# Mutating a helical minibinder against toxin ParE1/3/4

The surface that the minibinder covered on toxin ParE1/3/4, from Methylobacteriaceae, was mostly helical, with a short stretch of strand alongside. It mixed nonpolar leucines, isoleucines and alanines with negatively charged aspartates and glutamates.

The target sequence, possibly one domain of the protein: MRLRLTRRADEDIEQILEETLRAFGSRQVQAYAELIDRAIAMVVEEPRRPSSKIRPEIAAGIRSFHVALAGRRRTGASHVLYFTVVDAADDAGEVVILRILHDRMEPRRRLPGGLDPTSAAGDDGIATA

The starting binder, 82 residues long: EDAVKLIEKILKEIELFMMYLEANGASSSLLYNVERYYRFMKYLFRILRKVKDLDEEIYKEIRSLIKYYYRIILRYKKRFLR

The predicted pose of the binder on its target:
Amino acid sequence: MRLRLTRRADEDIEQILEETLRAFGSRQVQAYAELIDRAIAMVVEEPRRPSSKIRPEIAAGIRSFHVALAGRRRTGASHVLYFTVVDAADDAGEVVILRILHDRMEPRRRLPGGLDPTSAAGDDGIATA
Amino acid sequence: EDAVKLIEKILKEIELFMMYLEANGASSSLLYNVERYYRFMKYLFRILRKVKDLDEEIYKEIRSLIKYYYRIILRYKKRFLR
């Protein structure tokens, strides 16, 4: 599967790492960046894994994956990946990370309009990395 | 110091390397790994620019993290271009 992050997902990660730096220092920034990266890798490898939740109450095709599930016990992670899978005509497939939100946040207010998995049009300007 | 300009140049170099990997049939795994480290370098670079005039110790720590991820990408580059 290919990976794409929306502009908002990129901004979410940047803000999370900035907050981590201010609260805990640069060592924790590195640790949390690697944890987020492992969570994204798990979603890209198997987007429909059992620990990935279908979230139809947000919109059709949206799934969530808690970042703590990528780490060992007591990781302290408090963020959730929200993503969709866009199937390509060539069976290439693409995982689109839509947002990365604190687990206390209401995702329906932050993922408005039900992002259509067949139409990633709202975010086509994001670089492949 | 001009570390900001150096890091901008390095990020452009890595962008070209990713384009080269894609054009030359690099595995999905290799391209994914280079892309993920590049992505973290970009996040850290944006943070670096924000703290540049605020906290010298934090600036140095973030710069060191950027260098750490760059060294990982350089290892991938050496192996692929060999």

All structures, and all verdicts on whether a mutation helped, harmed or maintained binding, came from computation rather than measurement.

The binder's second helix supplied most of the contacts, running from Y32, which lay against target L3, to K50, which formed salt bridges with target E14 and E18. Its third helix covered target L21, S26 and Q30. Each round mutated the best binder so far, called the parent.

## Round 1: R39E and E61A

Together, R39E and E61A were predicted to diminish binding greatly. In the parent, R39 on the second helix lay against target L5, and E61 on the third hydrogen-bonded to target S26. The variant could not be placed reliably on the target. Reversing a charge near an acidic surface and removing a hydrogen bond were both plausible causes.

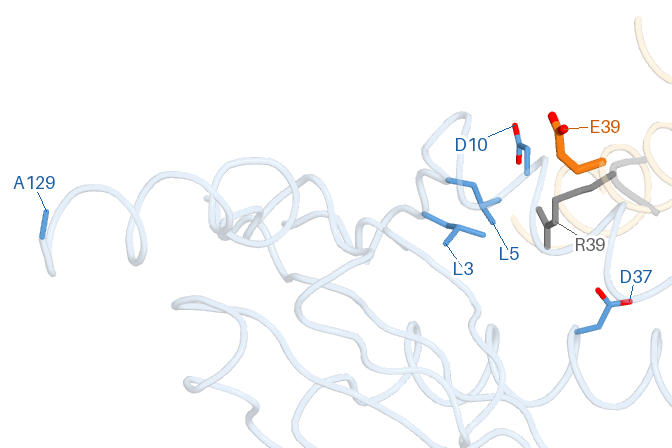
R39E, with the old side chain in gray, the new one in orange, and target residues including L5, D10 and D37 in blue. Here and below, any dashes link polar atoms that lie close in one sampled model; the description keeps to bonds found in a majority of the models.

## Round 2: Y43I and L65I

With Y43I and L65I, the design was expected to be a stronger binder, and it became the parent. Y43 had hydrogen-bonded to target D10 and touched target I13 and L17. The smaller isoleucine gave up that bond and fitted against target D10, I13 and E14, while binder R46 gained a salt bridge to D10. Position 65 stayed against target Q30. Removing the tyrosine may have freed the aspartate for a charged partner, although neither mutation was tested alone.

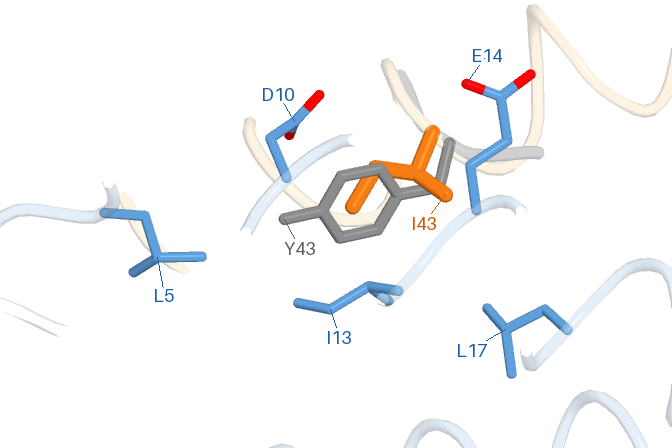
Y43I beside target D10, I13, E14 and L17.

## Round 3: L31K and I47L

The combination of L31K and I47L, both in the second helix, was far inferior by the score. Position 31 had no consistent contact with the target before or after, and either side chain at 47 rested on target L17 and E18. These contacts did not explain the loss.

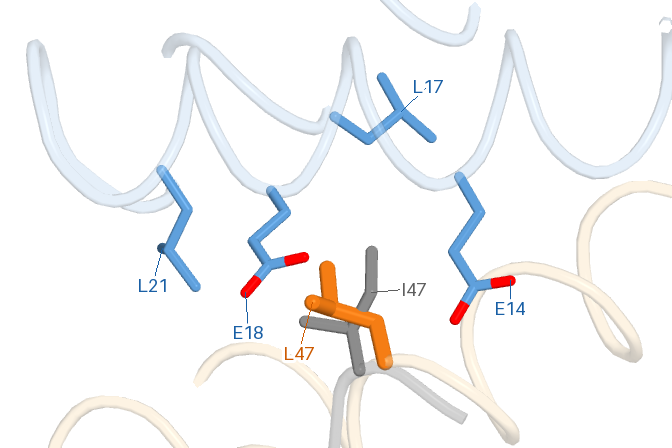
I47L with target E14, L17, E18 and L21.

## Round 4: I47L

On its own, I47L was expected to give a much weaker binder, so a large loss did not require L31K. The leucine again kept the contacts with target L17 and E18. Isoleucine branches closer to the backbone than leucine does, and that shape may have fitted the site better.

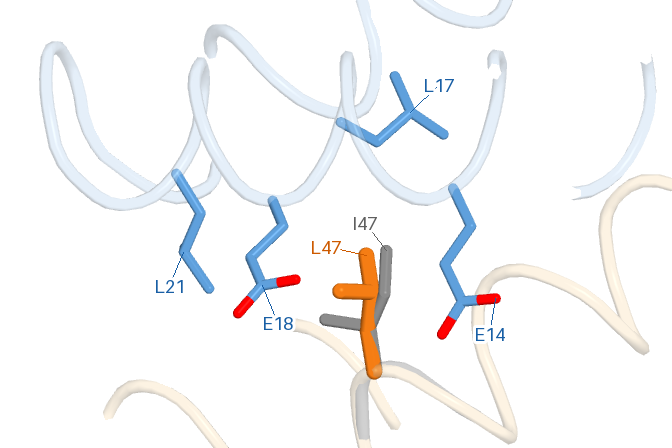
The single mutation I47L near target L17 and E18.

## Round 5: Y32M and R46H

Y32M with R46H was predicted to diminish binding. Methionine preserved the parent tyrosine's packing against target L3 and V44. Histidine, however, replaced the salt bridges from R46 to target D10 and E14 with a hydrogen bond to E14, and binder R39 picked up a bridge to D10. A shorter, mostly neutral side chain probably suited the acidic pair less well, though Y32M may have contributed.

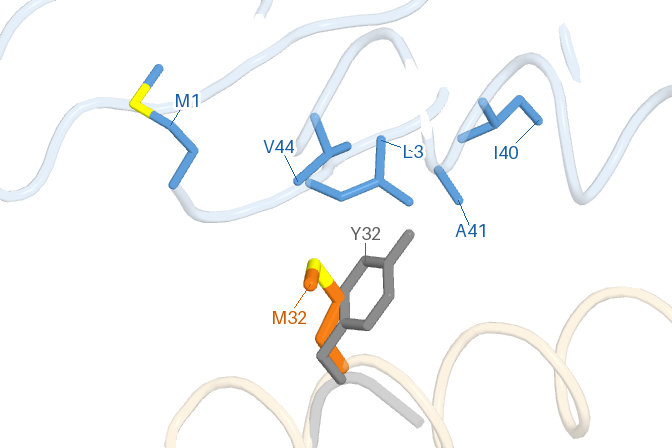
Y32M among target L3, I40, A41 and V44.

## Round 6: F40H

By the score, F40H was inferior to the parent. Both rings, midway along the second helix, lay against target A33 and D37. Binder R39 gained a salt bridge to target D37, while binder I43 lost contact with target D10. The more polar histidine may have been a poorer match for this partly nonpolar site.

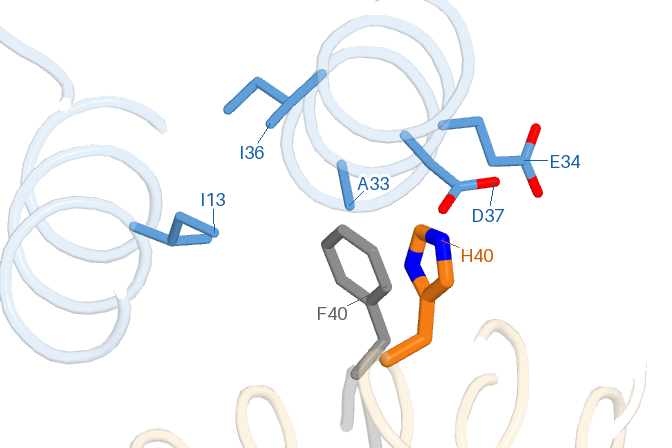
F40H facing target I13, A33 and D37.

## Round 7: R39Q

A weaker binder was expected from R39Q. Glutamine retained the contact with target L5, and binder R36 and F40 even gained packing, so the contacts offered no clear cause. Losing a positive charge near an acidic surface was one possibility, consistent with round 1.

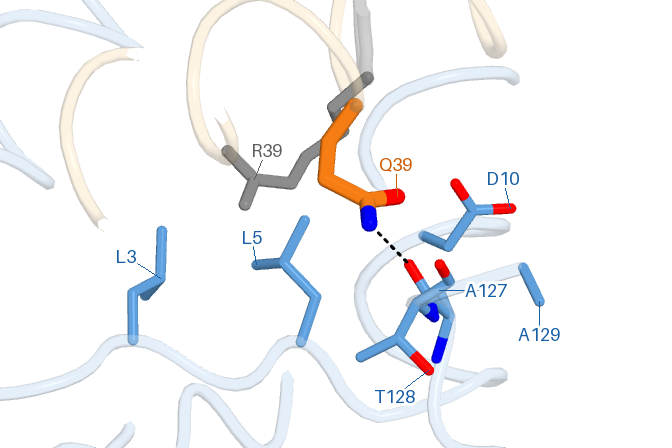
R39Q near target L3, L5 and D10.

## Round 8: Y32M and I65H

Pairing Y32M with I65H was predicted to diminish binding sharply. The parent's Y32 had covered target L3 and V44, and its I65 had met target Q30, but the variant yielded no trustworthy model of the complex. Y32M had kept its packing in round 5, which cast suspicion on the polar histidine without isolating it.

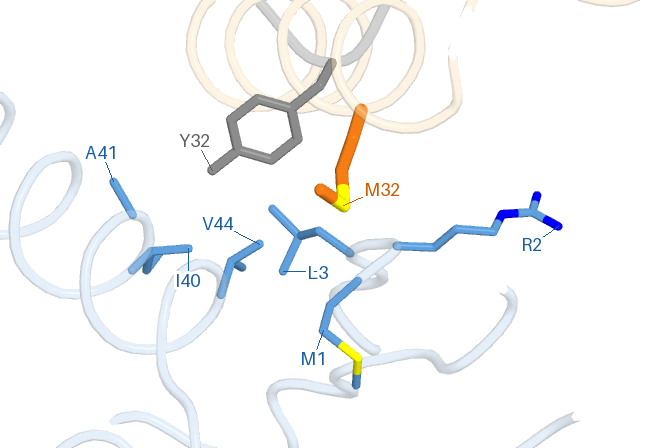
Y32M shown with target L3, A41 and V44.

## Round 9: Y69E

The third-helix mutation Y69E was far inferior by the score. Tyrosine had only grazed target A33 and E34, but glutamate brought a negative charge close to E34. Binder I43 also lost packing against target D10, as did binder R46 against target E14. Repulsion was the likely cause, suggesting that charge mattered even at the rim of the interface.

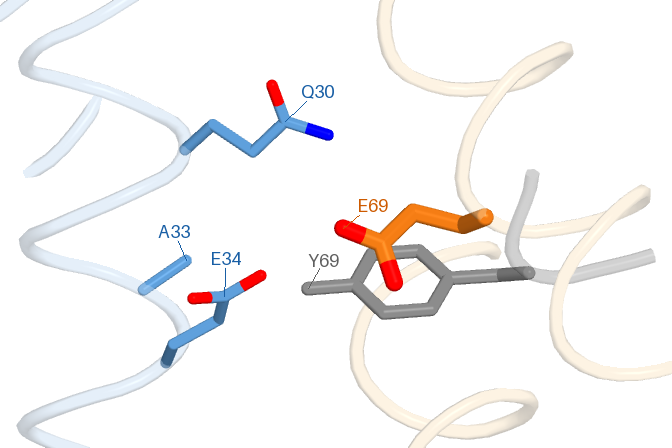
Y69E opposite target Q30, A33 and E34.

## Round 10: R46I and V51L

The variant carrying R46I and V51L was expected to be a much weaker binder. Leucine at 51 made fuller contact with target L21 than valine had. Isoleucine at 46, however, lost the salt bridges to target D10 and E14 and scarcely reached the latter. The added nonpolar contact apparently could not replace the charge pairing.

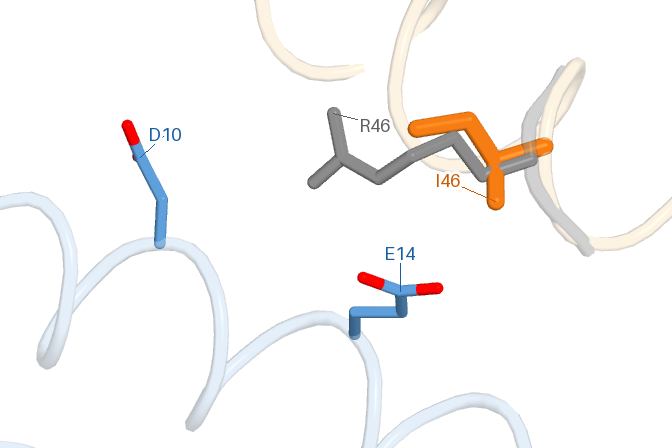
R46I beside target D10 and E14.

## Round 11: R46N and I65G

R46N and I65G together were predicted to diminish binding severely. No dependable binding arrangement emerged. Neutral asparagine could not reproduce the salt bridges to target D10 and E14, while glycine removed the side chain that had met target Q30 and may also have loosened the third helix.

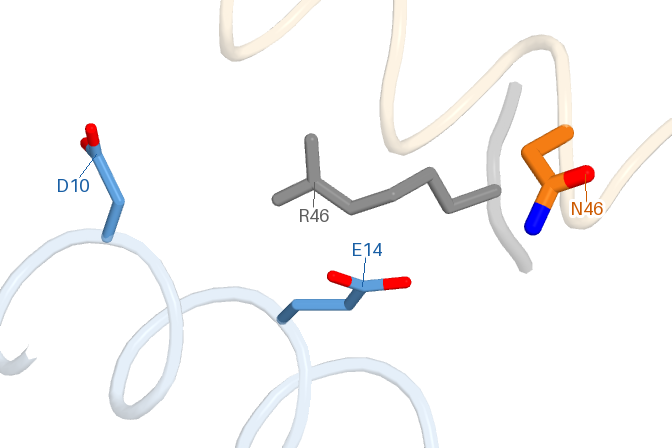
R46N with target D10 and E14.

## Round 12: Y32F and I62V

The pair Y32F and I62V was inferior by the score. Phenylalanine kept the contacts with target L3 and V44 and added target A41. Valine settled against target L21, which the parent's I62 had only brushed. Nothing in these contacts accounted for the decline.

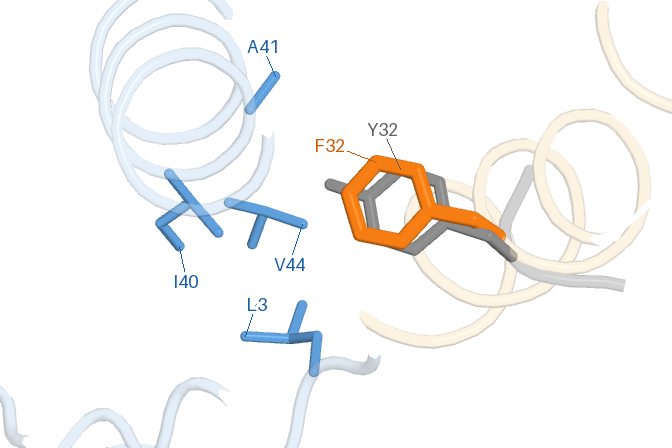
Y32F among target L3, I40, A41 and V44.

## Round 13: R46N and K50R

Combining R46N with K50R was expected to produce a weaker binder. Arginine at 50 preserved the lysine's salt bridges to target E14 and E18, though not its packing on E18. Asparagine at 46 still touched target E14 but formed no salt bridges. An arginine one helical turn away seemingly could not stand in for R46.

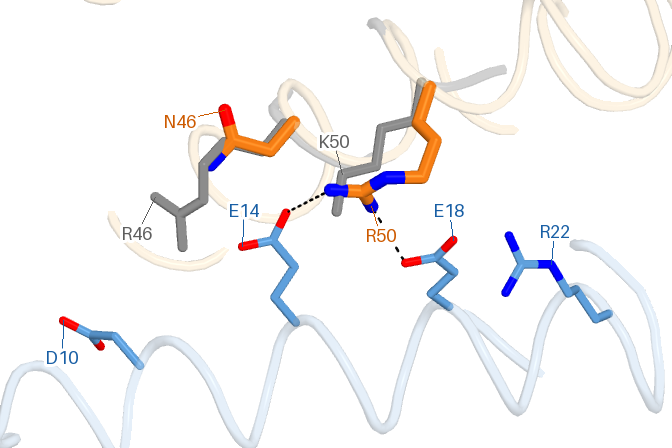
K50R and R46N alongside target D10, E14 and E18.

## Round 14: I43M and Y68E

With I43M and Y68E, the design was far inferior by the score. Methionine at 43 kept target I13 but lost target D10 and E14. Position 68, previously in marginal contact, gained a hydrogen bond to target Q30. Packing also disappeared at target L3, L5 and E18, suggesting that the second helix sat less snugly, although either mutation could have been responsible.

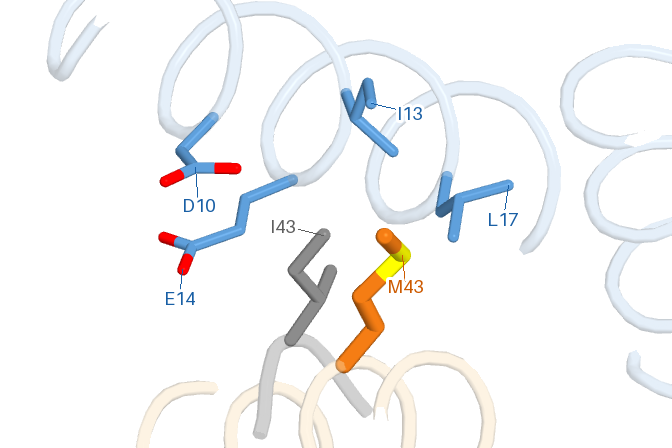
I43M near target D10, I13, E14 and L17.

## Round 15: F40M

F40M was predicted to boost binding greatly, and this variant became the parent. Phenylalanine had lain against target A33 and D37, whereas methionine touched target A33 and I13. Binder R39 also gained a salt bridge to target D37. That bridge had appeared with F40H too, without an overall benefit, so the likelier explanation was the fit of a flexible, nonpolar side chain between two nonpolar neighbors.

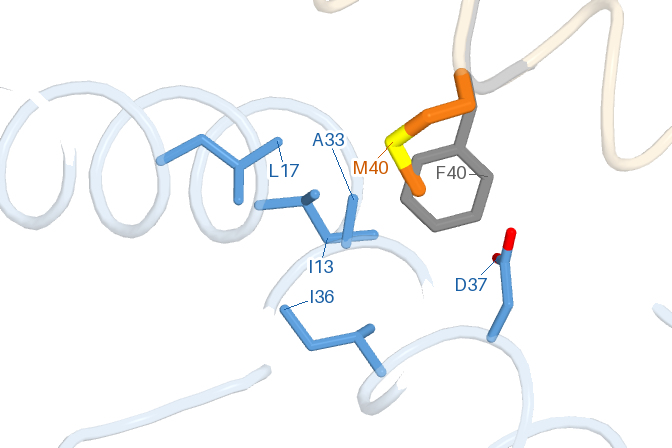
F40M facing target I13, A33 and D37.

## Round 16: I47L and I62L

In the new parent, I47L with I62L was expected to make a weaker binder. Position 47 kept target L17 and E18 but exchanged target E14 for L21. Position 62, which had rested on target L21, now only skimmed it and target V29. Altered branching may have disturbed how the two binder helices shared this patch.

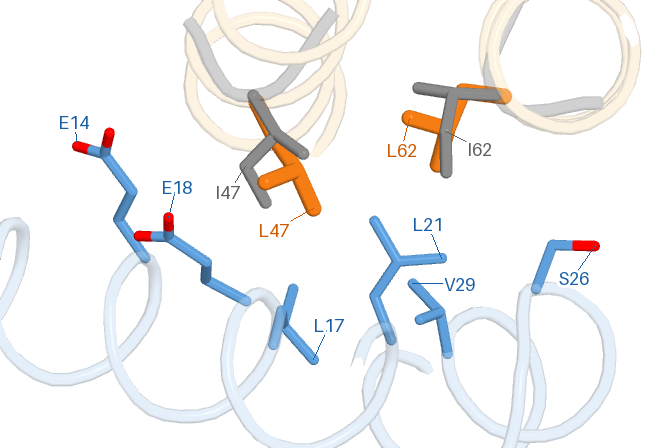
I47L and I62L with target E14, L17, E18, L21 and V29.

## Round 17: I47L

Tested alone in this parent, I47L was inferior by the score. Leucine again traded target E14 for L21, and binder R39 lost its salt bridge to target D37. The penalty was milder than in round 4, but both backgrounds pointed to a preference for isoleucine's shape.

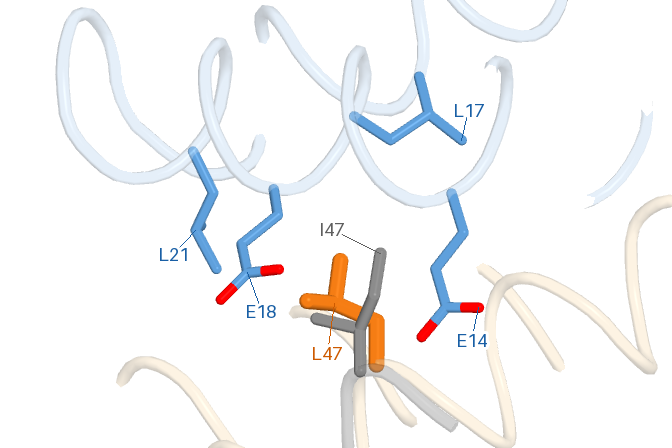
I47L beside target E14, L17, E18 and L21.

## Round 18: M40A and L44Q

M40A and L44Q were jointly predicted to diminish binding steeply. The variant's position on the target was uncertain. Alanine lacked the reach that had brought methionine to target I13 and A33, and glutamine put a polar group where binder L44 had lightly touched target L17 and V29. Both plausibly eroded the nonpolar center of the interface.

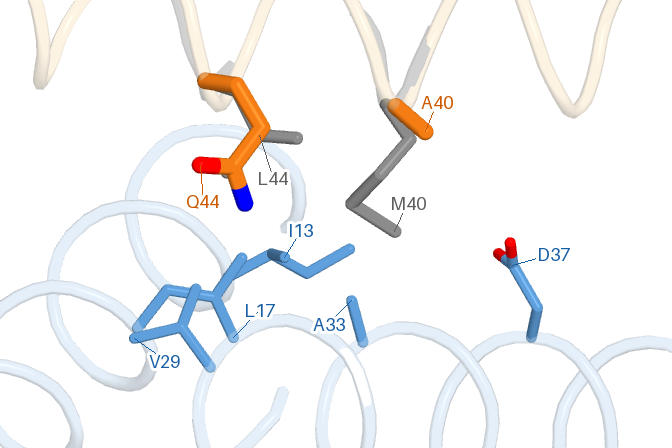
M40A and L44Q, with the variant overlaid on the parent's pose, near target I13, L17, V29 and A33.

## Round 19: R46E

A much weaker binder was expected from R46E. The salt bridges to target D10 and E14 gave way to a negative charge next to E14, and binder R39, M40 and I43 also lost contacts. This single mutation supported the inference from earlier pairs that position 46 needed a positive charge.

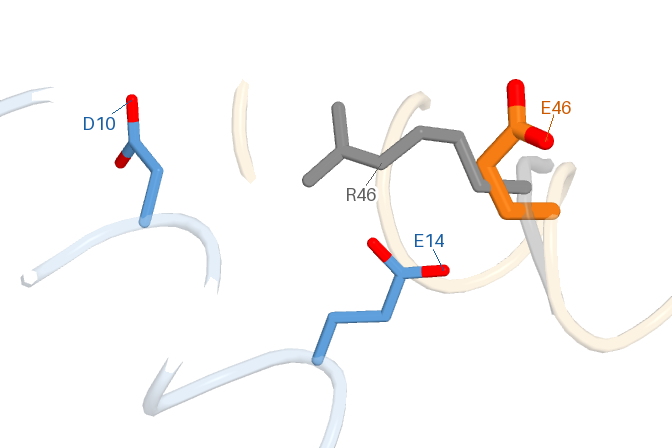
R46E opposite target D10 and E14.

## The design with F40M, Y43I and L65I

The best design came from round 15 and carried F40M, Y43I and L65I. It was expected to be a much stronger binder than the starting design.

Its sequence: EDAVKLIEKILKEIELFMMYLEANGASSSLLYNVERYYRMMKILFRILRKVKDLDEEIYKEIRSIIKYYYRIILRYKKRFLR

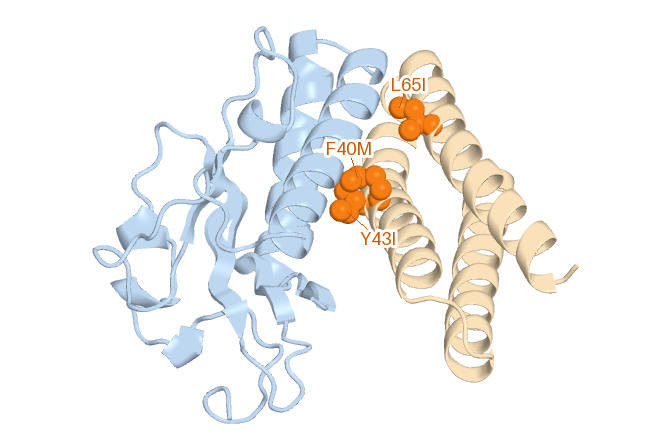
The final complex, with the target in pale blue, the binder in pale orange, and the side chains from F40M, Y43I and L65I as orange spheres.

The predictions favored a second helix with a closely fitting nonpolar center: methionine at 40 against target I13 and A33, isoleucine at 43 beside target I13, and isoleucine at 47 over target L17. Positive side chains surrounded it, with binder R36 and R39 pairing with target D37, binder R46 with target D10 and E14, and binder K50 with target E14 and E18. Binder Y32 covered target L3 and V44. On the third helix, I58 and I62 met target L21, E61 hydrogen-bonded to target S26, and I65 rested on target Q30. Support for the choices at 32, 43, 61, 62 and 65 came only from paired mutations.

The predictions argued against removing positive charge at binder positions 39 or 46, placing glutamate at 46 or 69 beside the target's acids, making position 40 polar, and substituting leucine at 47. Overall, they favored a binder that matched the shape of the target's nonpolar patch and answered the surrounding acids with long, positively charged side chains.